# Mutations in a minibinder against a Ceratopteris richardii dirigent protein

The target is a dirigent protein from Ceratopteris richardii.

Target sequence: MAFIVAVVLSGLSETAVSAGSKPRQFKGSRLHYYTQLDVRSPGISTAFLRPINTTLSRNFGAGTLFALNVTKEVASTSKLLGSVRGYTVETSYLGFPDSWLLEVAFVEYDDGKYNGTLQLQGLAQQSLTELAITGGSGSFRGAKGYLVVTQVVDSPLSFNNLITQFNNVQLCPLHNH

Starting binder, 79 residues: SRKKFERKLKEQKRVADYAEEEVEGDKDSEMGKYLQEYKRILKEYEKALKAGESDEKLDSLIDEMLRAMTKFYENMPND

Here is the predicted structure of the unmutated complex.
Amino acid sequence: MAFIVAVVLSGLSETAVSAGSKPRQFKGSRLHYYTQLDVRSPGISTAFLRPINTTLSRNFGAGTLFALNVTKEVASTSKLLGSVRGYTVETSYLGFPDSWLLEVAFVEYDDGKYNGTLQLQGLAQQSLTELAITGGSGSFRGAKGYLVVTQVVDSPLSFNNLITQFNNVQLCPLHNH
Amino acid sequence: SRKKFERKLKEQKRVADYAEEEVEGDKDSEMGKYLQEYKRILKEYEKALKAGESDEKLDSLIDEMLRAMTKFYENMPND
Repeated sequence: MAFIVAVVLSGLSETAVSAGSKPRQFKGSRLHYYTQLDVRSPGISTAFLRPINTTLSRNFGAGTLFALNVTKEVASTSKLLGSVRGYTVETSYLGFPDSWLLEVAFVEYDDGKYNGTLQLQGLAQQSLTELAITGGSGSFRGAKGYLVVTQVVDSPLSFNNLITQFNNVQLCPLHNH
Repeated sequence: SRKKFERKLKEQKRVADYAEEEVEGDKDSEMGKYLQEYKRILKEYEKALKAGESDEKLDSLIDEMLRAMTKFYENMPND
């Protein structure tokens, strides 16, 4: 216990503390980035929960984990800004795409100026998804708003197994401004 | 089946409505110009779907629509 604390404190030199002890608060209302869904790679949209009772419902209770790269530009090779990680669960007896999927996720975001997380929840659809932003951390502490996700095509870099999505964050004004 | 293309039409109309809200009627902006191109291709897609055009033609128009929307997004403000 004590030696773990000592190692951490010795790693927090005065230079490290002065260089980035507090993230810069994001005060804008709009932020956008791209997410790269690559179905060939482990950690990209994979099933993790089985349907509860397929006699009663096609897919009720089925769940999928995902971890997608967040990129600055539409190209999957552009600057990596972080990841979006979470899950979807089929919570309707009608089944996807006849109904929507519950999505719970967060975005880890770092563009060198702002770094932190956004917390996301809502109902995922195929072509246009709107999620609530229920909170944030770091540069996004106190964030509230919504995120719109739409599908795009990266011209010659669009593989059969890669889906690129545009993410448009819209934040409510912060209370202290 | 043709159901996937009909579903795509419905979803792309929702995308068009979203994009129109972002432009707020400013047709002379770069966003506005790419939105008009996107909507033109969407009309072509709807016509092609109703006319029973090939799946290859419909997929090509979908690709054109998404490329236009990529240009639209590249011009969106970012704080």

All structures and effects on binding described here are computed, and none has been tested by experiment.

Step 1. With V15→I/E22→Q in place, predicted binding is stronger than for the starting design. In the binder's first helix, V15 rests against target L128, whereas the longer I15 meets T150. Q22 gives up the glutamate's salt bridge to target R30 and hydrogen bond to Q170, and only grazes N168. Binder T70 and D79 also lose hydrogen bonds, to the target's V153 backbone and S29 respectively. Better hydrophobic fit at position 15 may outweigh these losses, but neither mutation is tested alone. The variant becomes the incumbent, the best design so far.

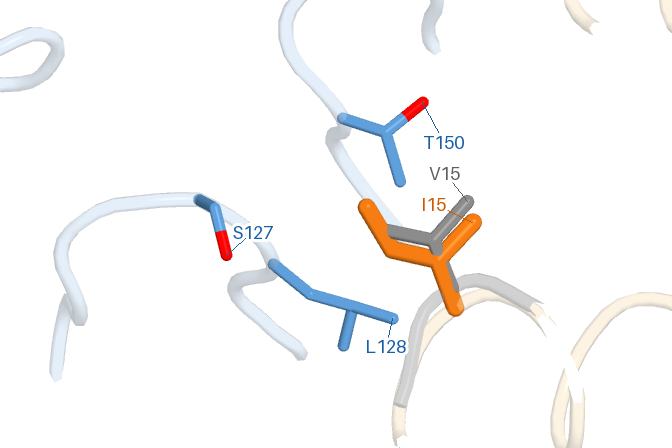
V15→I beside target S127, L128 and T150, with the old side chain in gray, the new one in orange and target residues in blue. In every panel, a dashed line is a polar contact in that particular model; the text goes by what most predictions agree on, which may be fewer bonds.

Step 2. Taken alone, Y18→M is expected to make binding much weaker than the incumbent's. Y18, on helix 1, lies against target L128 and V148 and hydrogen-bonds to N168. With methionine, the model finds no reliable placement for the binder. A flexible chain probably cannot replace a broad aromatic ring on this patch, so Y18 stays.

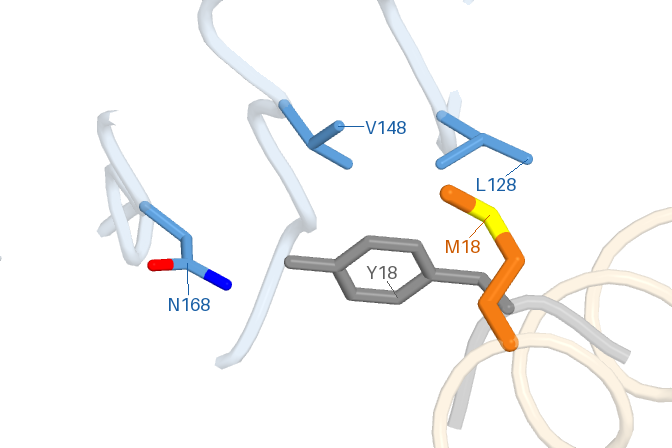
Y18→M with target L128, V148 and N168.

Step 3. Binding by the E11→D/R14→L/Y18→W/L66→F variant is predicted to surpass the incumbent's. W18 loses the tyrosine's hydrogen bond but spreads from target L128 and V148 onto T150, F166 and N168. On helix 3, F66 settles against target V152 and D154, where leucine only brushed Q151 and V152. D11 stays against target S127, L14 gives up arginine's hydrogen bond to the target's L128 backbone, and binder Q22 gains one to Q170. The larger rings plausibly bury more surface, though this step cannot apportion the credit. All four mutations are carried forward.

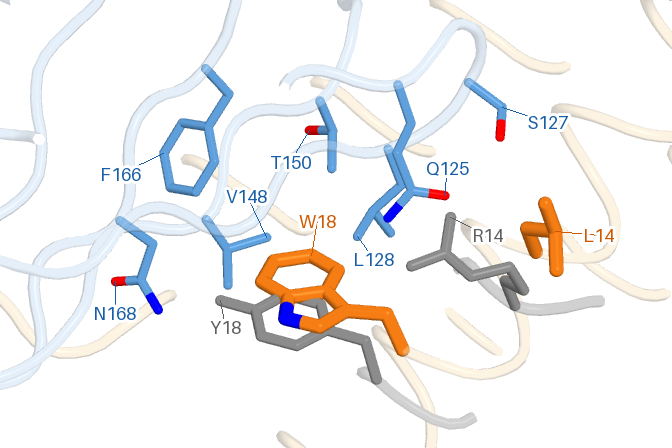
Y18→W and R14→L with target residues including S127, L128, V148, T150, F166 and N168.

Step 4. Engineered into the incumbent, W18→Y/Y73→V/E74→L/D79→Y sharply loosens predicted binding. The variant has no dependable docked structure, so only the old contacts can be read. Besides shrinking W18, it removes binder Y73, which hydrogen-bonds from helix 3 to target T150 and leans on V152 and F166. It also replaces the terminal D79, which nestles against target F26, G28 and R30. Binder E74 has little contact to lose. Several losses could contribute, and the incumbent stands.

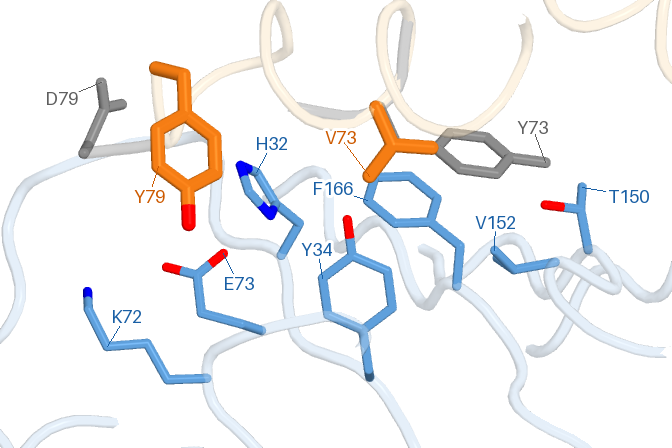
D79→Y and Y73→V, laid onto the incumbent's pose, near target residues including H32, Y34, T150, V152 and F166.

Step 5. With Y73→R in place, modeled binding is far weaker than for the incumbent. Arginine lies against target Y34 and F166 but loses the tyrosine's hydrogen bond to T150 and its contact with V152. This single mutation suggests that the site favors a rigid, neutral ring with a hydroxyl at its tip over a flexible, charged chain. Y73 is retained.

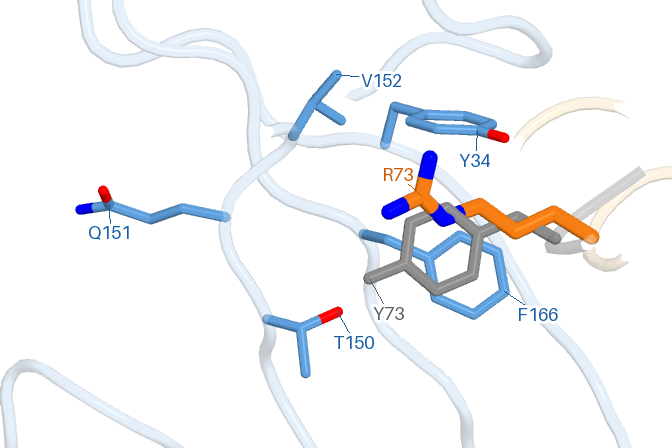
Y73→R with target Y34, T150, Q151, V152 and F166.

Step 6. The R7→K/W18→Y/F66→K/Y73→T variant is expected to bind much less tightly than the incumbent. Y18 recovers its hydrogen bond to target N168 but covers less surface than tryptophan. K66 trades target V152 and D154 for Q151, and T73 hydrogen-bonds to Y34 instead of T150. Position 7 remains peripheral. Binder K8 loses its salt bridge to target D154, while binder Q22, T70 and D79 gain hydrogen bonds. These apparently fail to make up for the lost packing, and the variant is dropped.

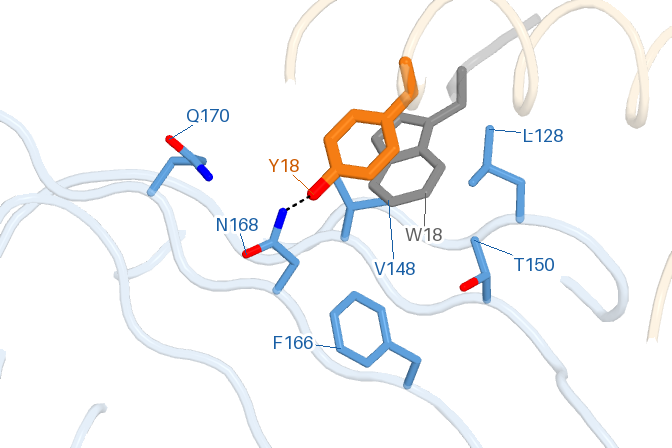
W18→Y with target L128, V148, T150, F166, N168 and Q170.

Step 7. Binding by the S60→R variant is predicted to exceed the incumbent's. S60, on helix 3, only skims target L157, and arginine makes no lasting contact with the target, so the contacts do not explain the gain. R60 joins the incumbent.

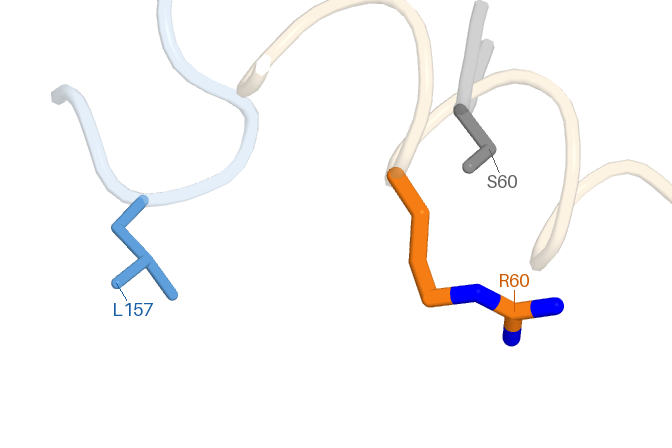
S60→R with target L157.

Step 8. Introducing L14→R/W18→Y/D59→E/Y73→H greatly weakens computed binding. R14 and Y18 restore their earlier hydrogen bonds, to the target's L128 backbone and N168, but Y18 no longer covers T150 or F166. H73 keeps target F166 while losing Y34 and the hydrogen bond to T150, and E59 stays clear of the target. The smaller rings at 18 and 73 are the likely cause, though their effects cannot be separated. None of these mutations is kept.

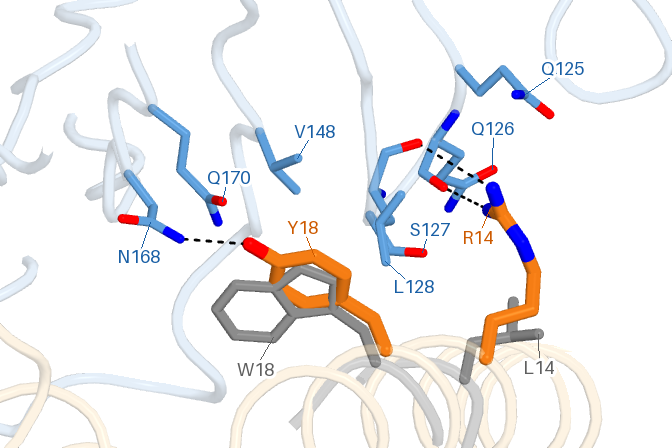
W18→Y and L14→R with target residues including S127, L128, V148 and N168.

Step 9. With F66→L in place, predicted binding is weaker than for the incumbent. In the incumbent's current model, F66 spans target V74, V152 and V153, whereas leucine holds only V152. This reversion isolates one mutation from step 3 and suggests that the broader ring better covers these valines. F66 stays.

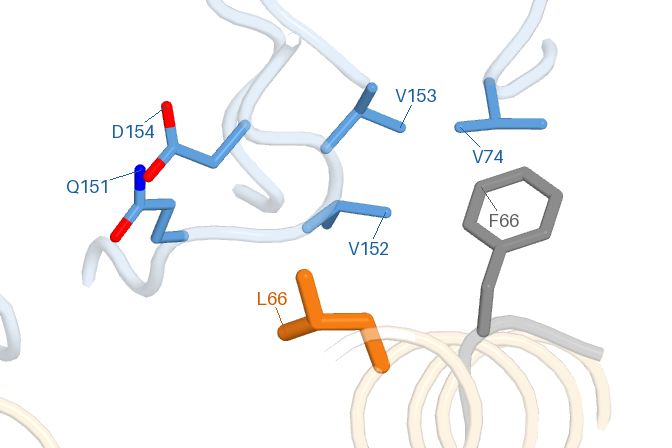
F66→L with target V74, Q151, V152, V153 and D154.

Step 10. The D11→I/D63→F/Y73→L/P77→H variant is expected to bind far less tightly than the incumbent. Its position on the target is uncertain. Isoleucine cannot make D11's side-chain hydrogen bond to target S127, nor leucine Y73's to T150. P77, in the binder's tail, had rested on target R30, while D63 had scarcely reached S155. Losing Y73 fits the result of step 5, but the other mutations may add to the cost. The variant is set aside.

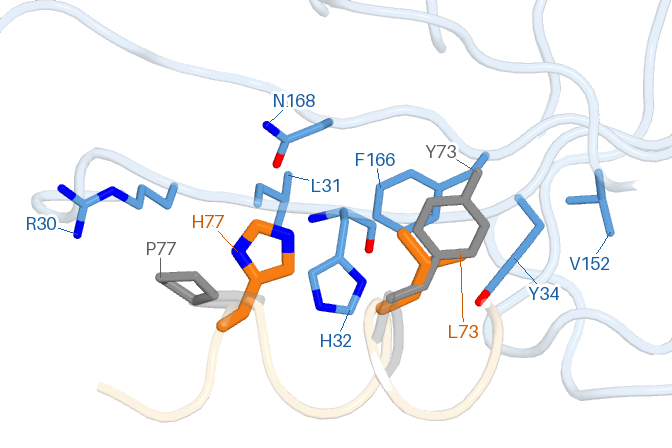
Y73→L and P77→H, laid onto the incumbent's pose, near target residues including R30, H32, Y34 and F166.

Step 11. Predicted binding by the M65→I variant resembles the incumbent's. On helix 3, isoleucine reaches target V153, where methionine has no stable contact. Meanwhile binder D11 loses its hydrogen bond to target S127, and binder N78 its contact with L31. The changes may simply cancel, and M65 remains.

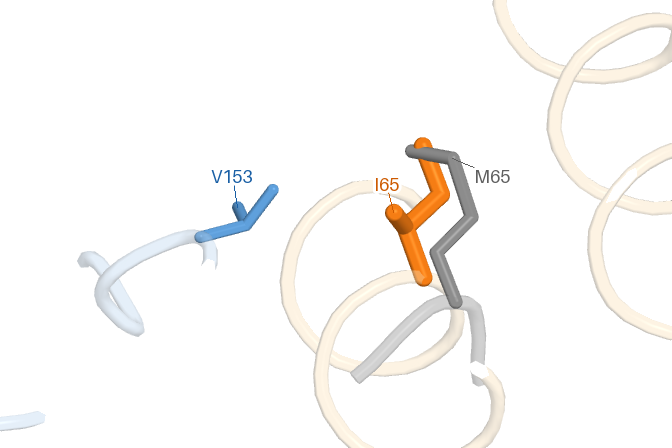
M65→I with target V153.

Step 12. Built into the incumbent, I15→Y/I62→Y/T70→M/Y73→I markedly loosens modeled binding. No trustworthy complex emerges. Tyrosine may be too bulky where I15 meets target T150, and isoleucine lacks the ring and hydroxyl of Y73. Binder I62 and T70, both on helix 3, touch the target only lightly before being enlarged. The cause cannot be narrowed to one position, and the incumbent is unchanged.

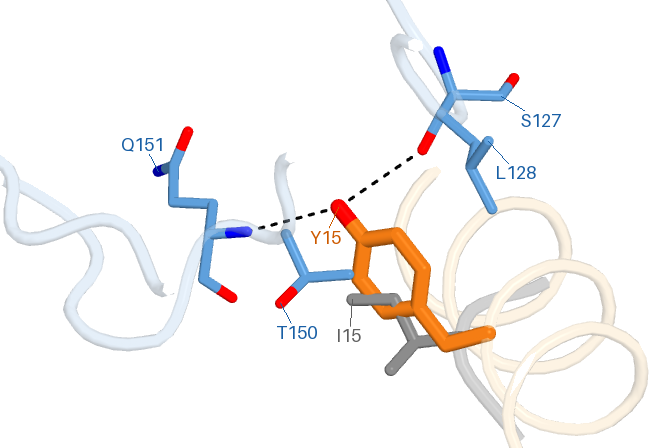
I15→Y with target S127, L128, T150 and Q151.

Step 13. With I15→S/N78→I in place, predicted binding is much weaker than for the incumbent. The model again cannot settle on a binding position. Serine removes most of the hydrophobic bulk facing target T150. In the tail, isoleucine replaces a polar residue that lies along target L31 and H32 and hydrogen-bonds to the H32 backbone. Either change could be responsible, and both are discarded.

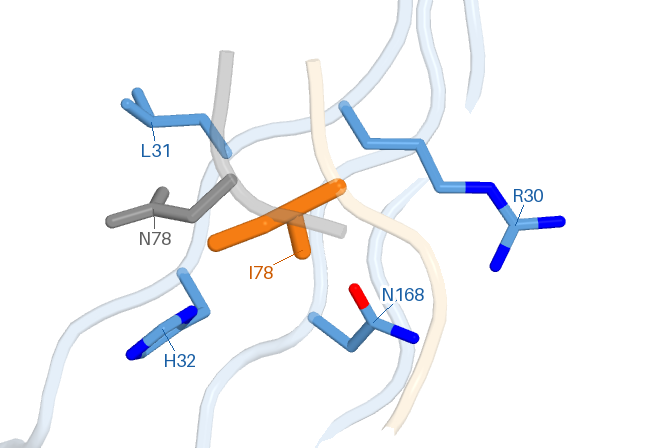
N78→I with target R30, L31, H32 and N168.

Step 14. The F66→I/D79→S variant is expected to bind far more weakly than the incumbent. It too lacks a credible docked arrangement. Isoleucine probably covers the target's valine patch poorly, as leucine does. Serine removes the carboxylate side chain from D79, a residue that fits against target F26, G28 and R30 and hydrogen-bonds to the backbone of S29 and R30. The drop exceeds that for F66→L, which hints at a role for D79 without isolating it. Neither mutation is adopted.

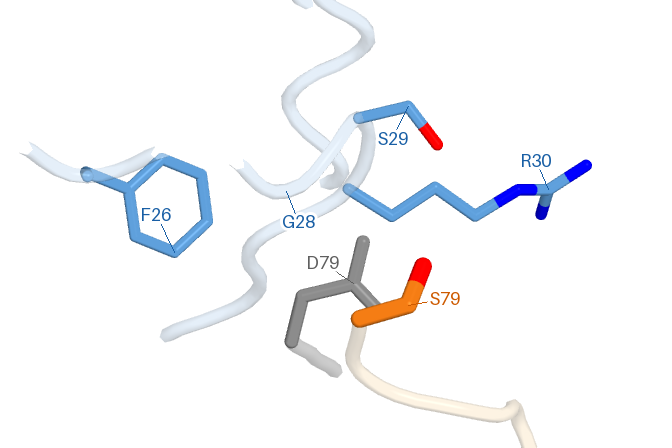
D79→S with target F26, G28, S29 and R30.

Step 15. Binding by the D63→S/N78→D variant is predicted to trail the incumbent's. S63 loses a marginal contact with target S155. D78 stays against target H32 but loses L31 and the hydrogen bond to the H32 backbone, plausibly because aspartate lacks asparagine's amide donor. Binder D79 regains its hydrogen bond to target S29, yet the incumbent remains ahead.

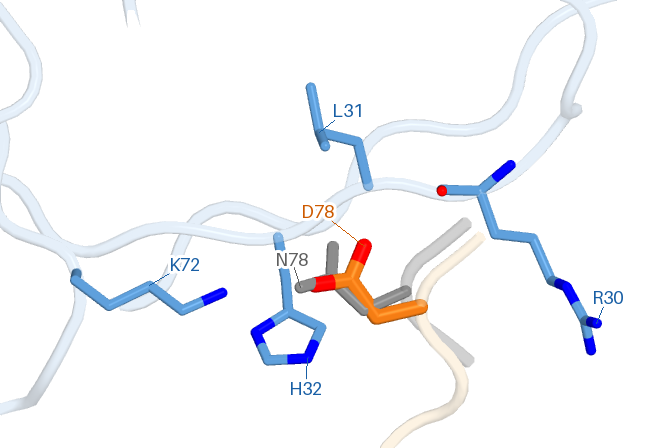
N78→D with target R30, L31, H32 and K72.

Step 16. Added to the incumbent, K8→E/K27→Y/K50→E/Y73→T loosens predicted binding. On helix 1, E8 forfeits the lysine's salt bridge to target D154. T73 keeps target F166 but hydrogen-bonds to Y34 instead of T150. Binder positions 27 and 50 stay away from the target. Elsewhere, binder I15 shifts toward target S127 and L128, both I15 and W18 leave T150, and F66 leaves V152, suggesting a less snug fit despite a hydrogen bond gained from binder D79 to target S29. The loss is milder than in step 6, where T73 accompanies the replacement of W18 and F66. The incumbent is kept.

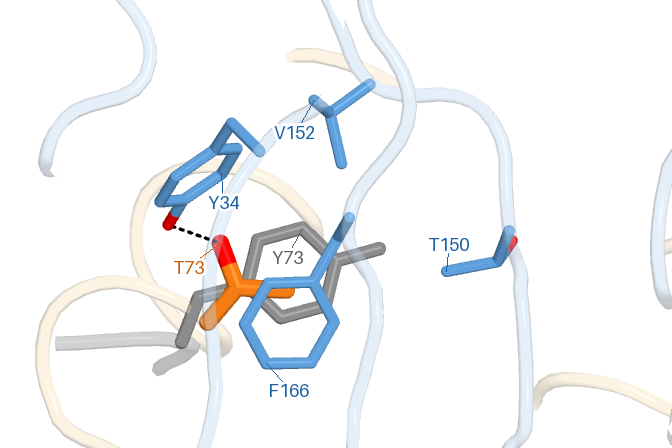
Y73→T with target Y34, T150, V152 and F166.

The best design overall is the incumbent from step 7, carrying E11→D/R14→L/V15→I/Y18→W/E22→Q/S60→R/L66→F. It is predicted to bind far better than the starting design, with a confidently modeled interface.

Final sequence: SRKKFERKLKDQKLIADWAEEQVEGDKDSEMGKYLQEYKRILKEYEKALKAGESDEKLDRLIDEMFRAMTKFYENMPND

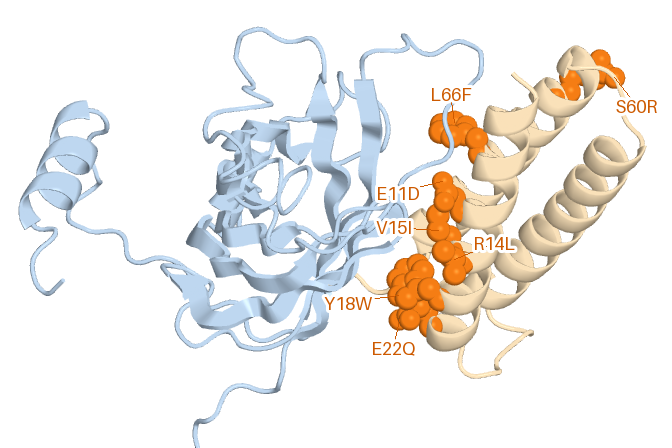
The final complex, with the target in pale blue, the binder in pale orange and side chains that differ from the start as orange spheres.

The predictions favor aromatic side chains at binder positions 18, 66 and 73. W18 covers target L128, V148, T150, F166 and N168, although its advantage over tyrosine is never isolated. F66 covers target V74, V152 and V153. Y73 lies against target Y34 and F166 while hydrogen-bonding to T150, and every variant lacking it fares worse. Single mutations argue against methionine at 18, leucine at 66 and arginine at 73.

Around this core, the favored design has a medium-sized hydrophobic residue at 15 and polar partners at the rim: binder K8 for target D154, D11 for S127 and Q22 for Q170. Its tail, M76 to D79, runs along target S29 to H32 through backbone-directed hydrogen bonds, and the predictions favor keeping N78 and D79. These preferences rest on combined mutations and are less certain, while R60 helps for no visible reason. Above all, the models argue against trading aromatic coverage for extra hydrogen bonds, which repeatedly appear in variants predicted to bind more weakly.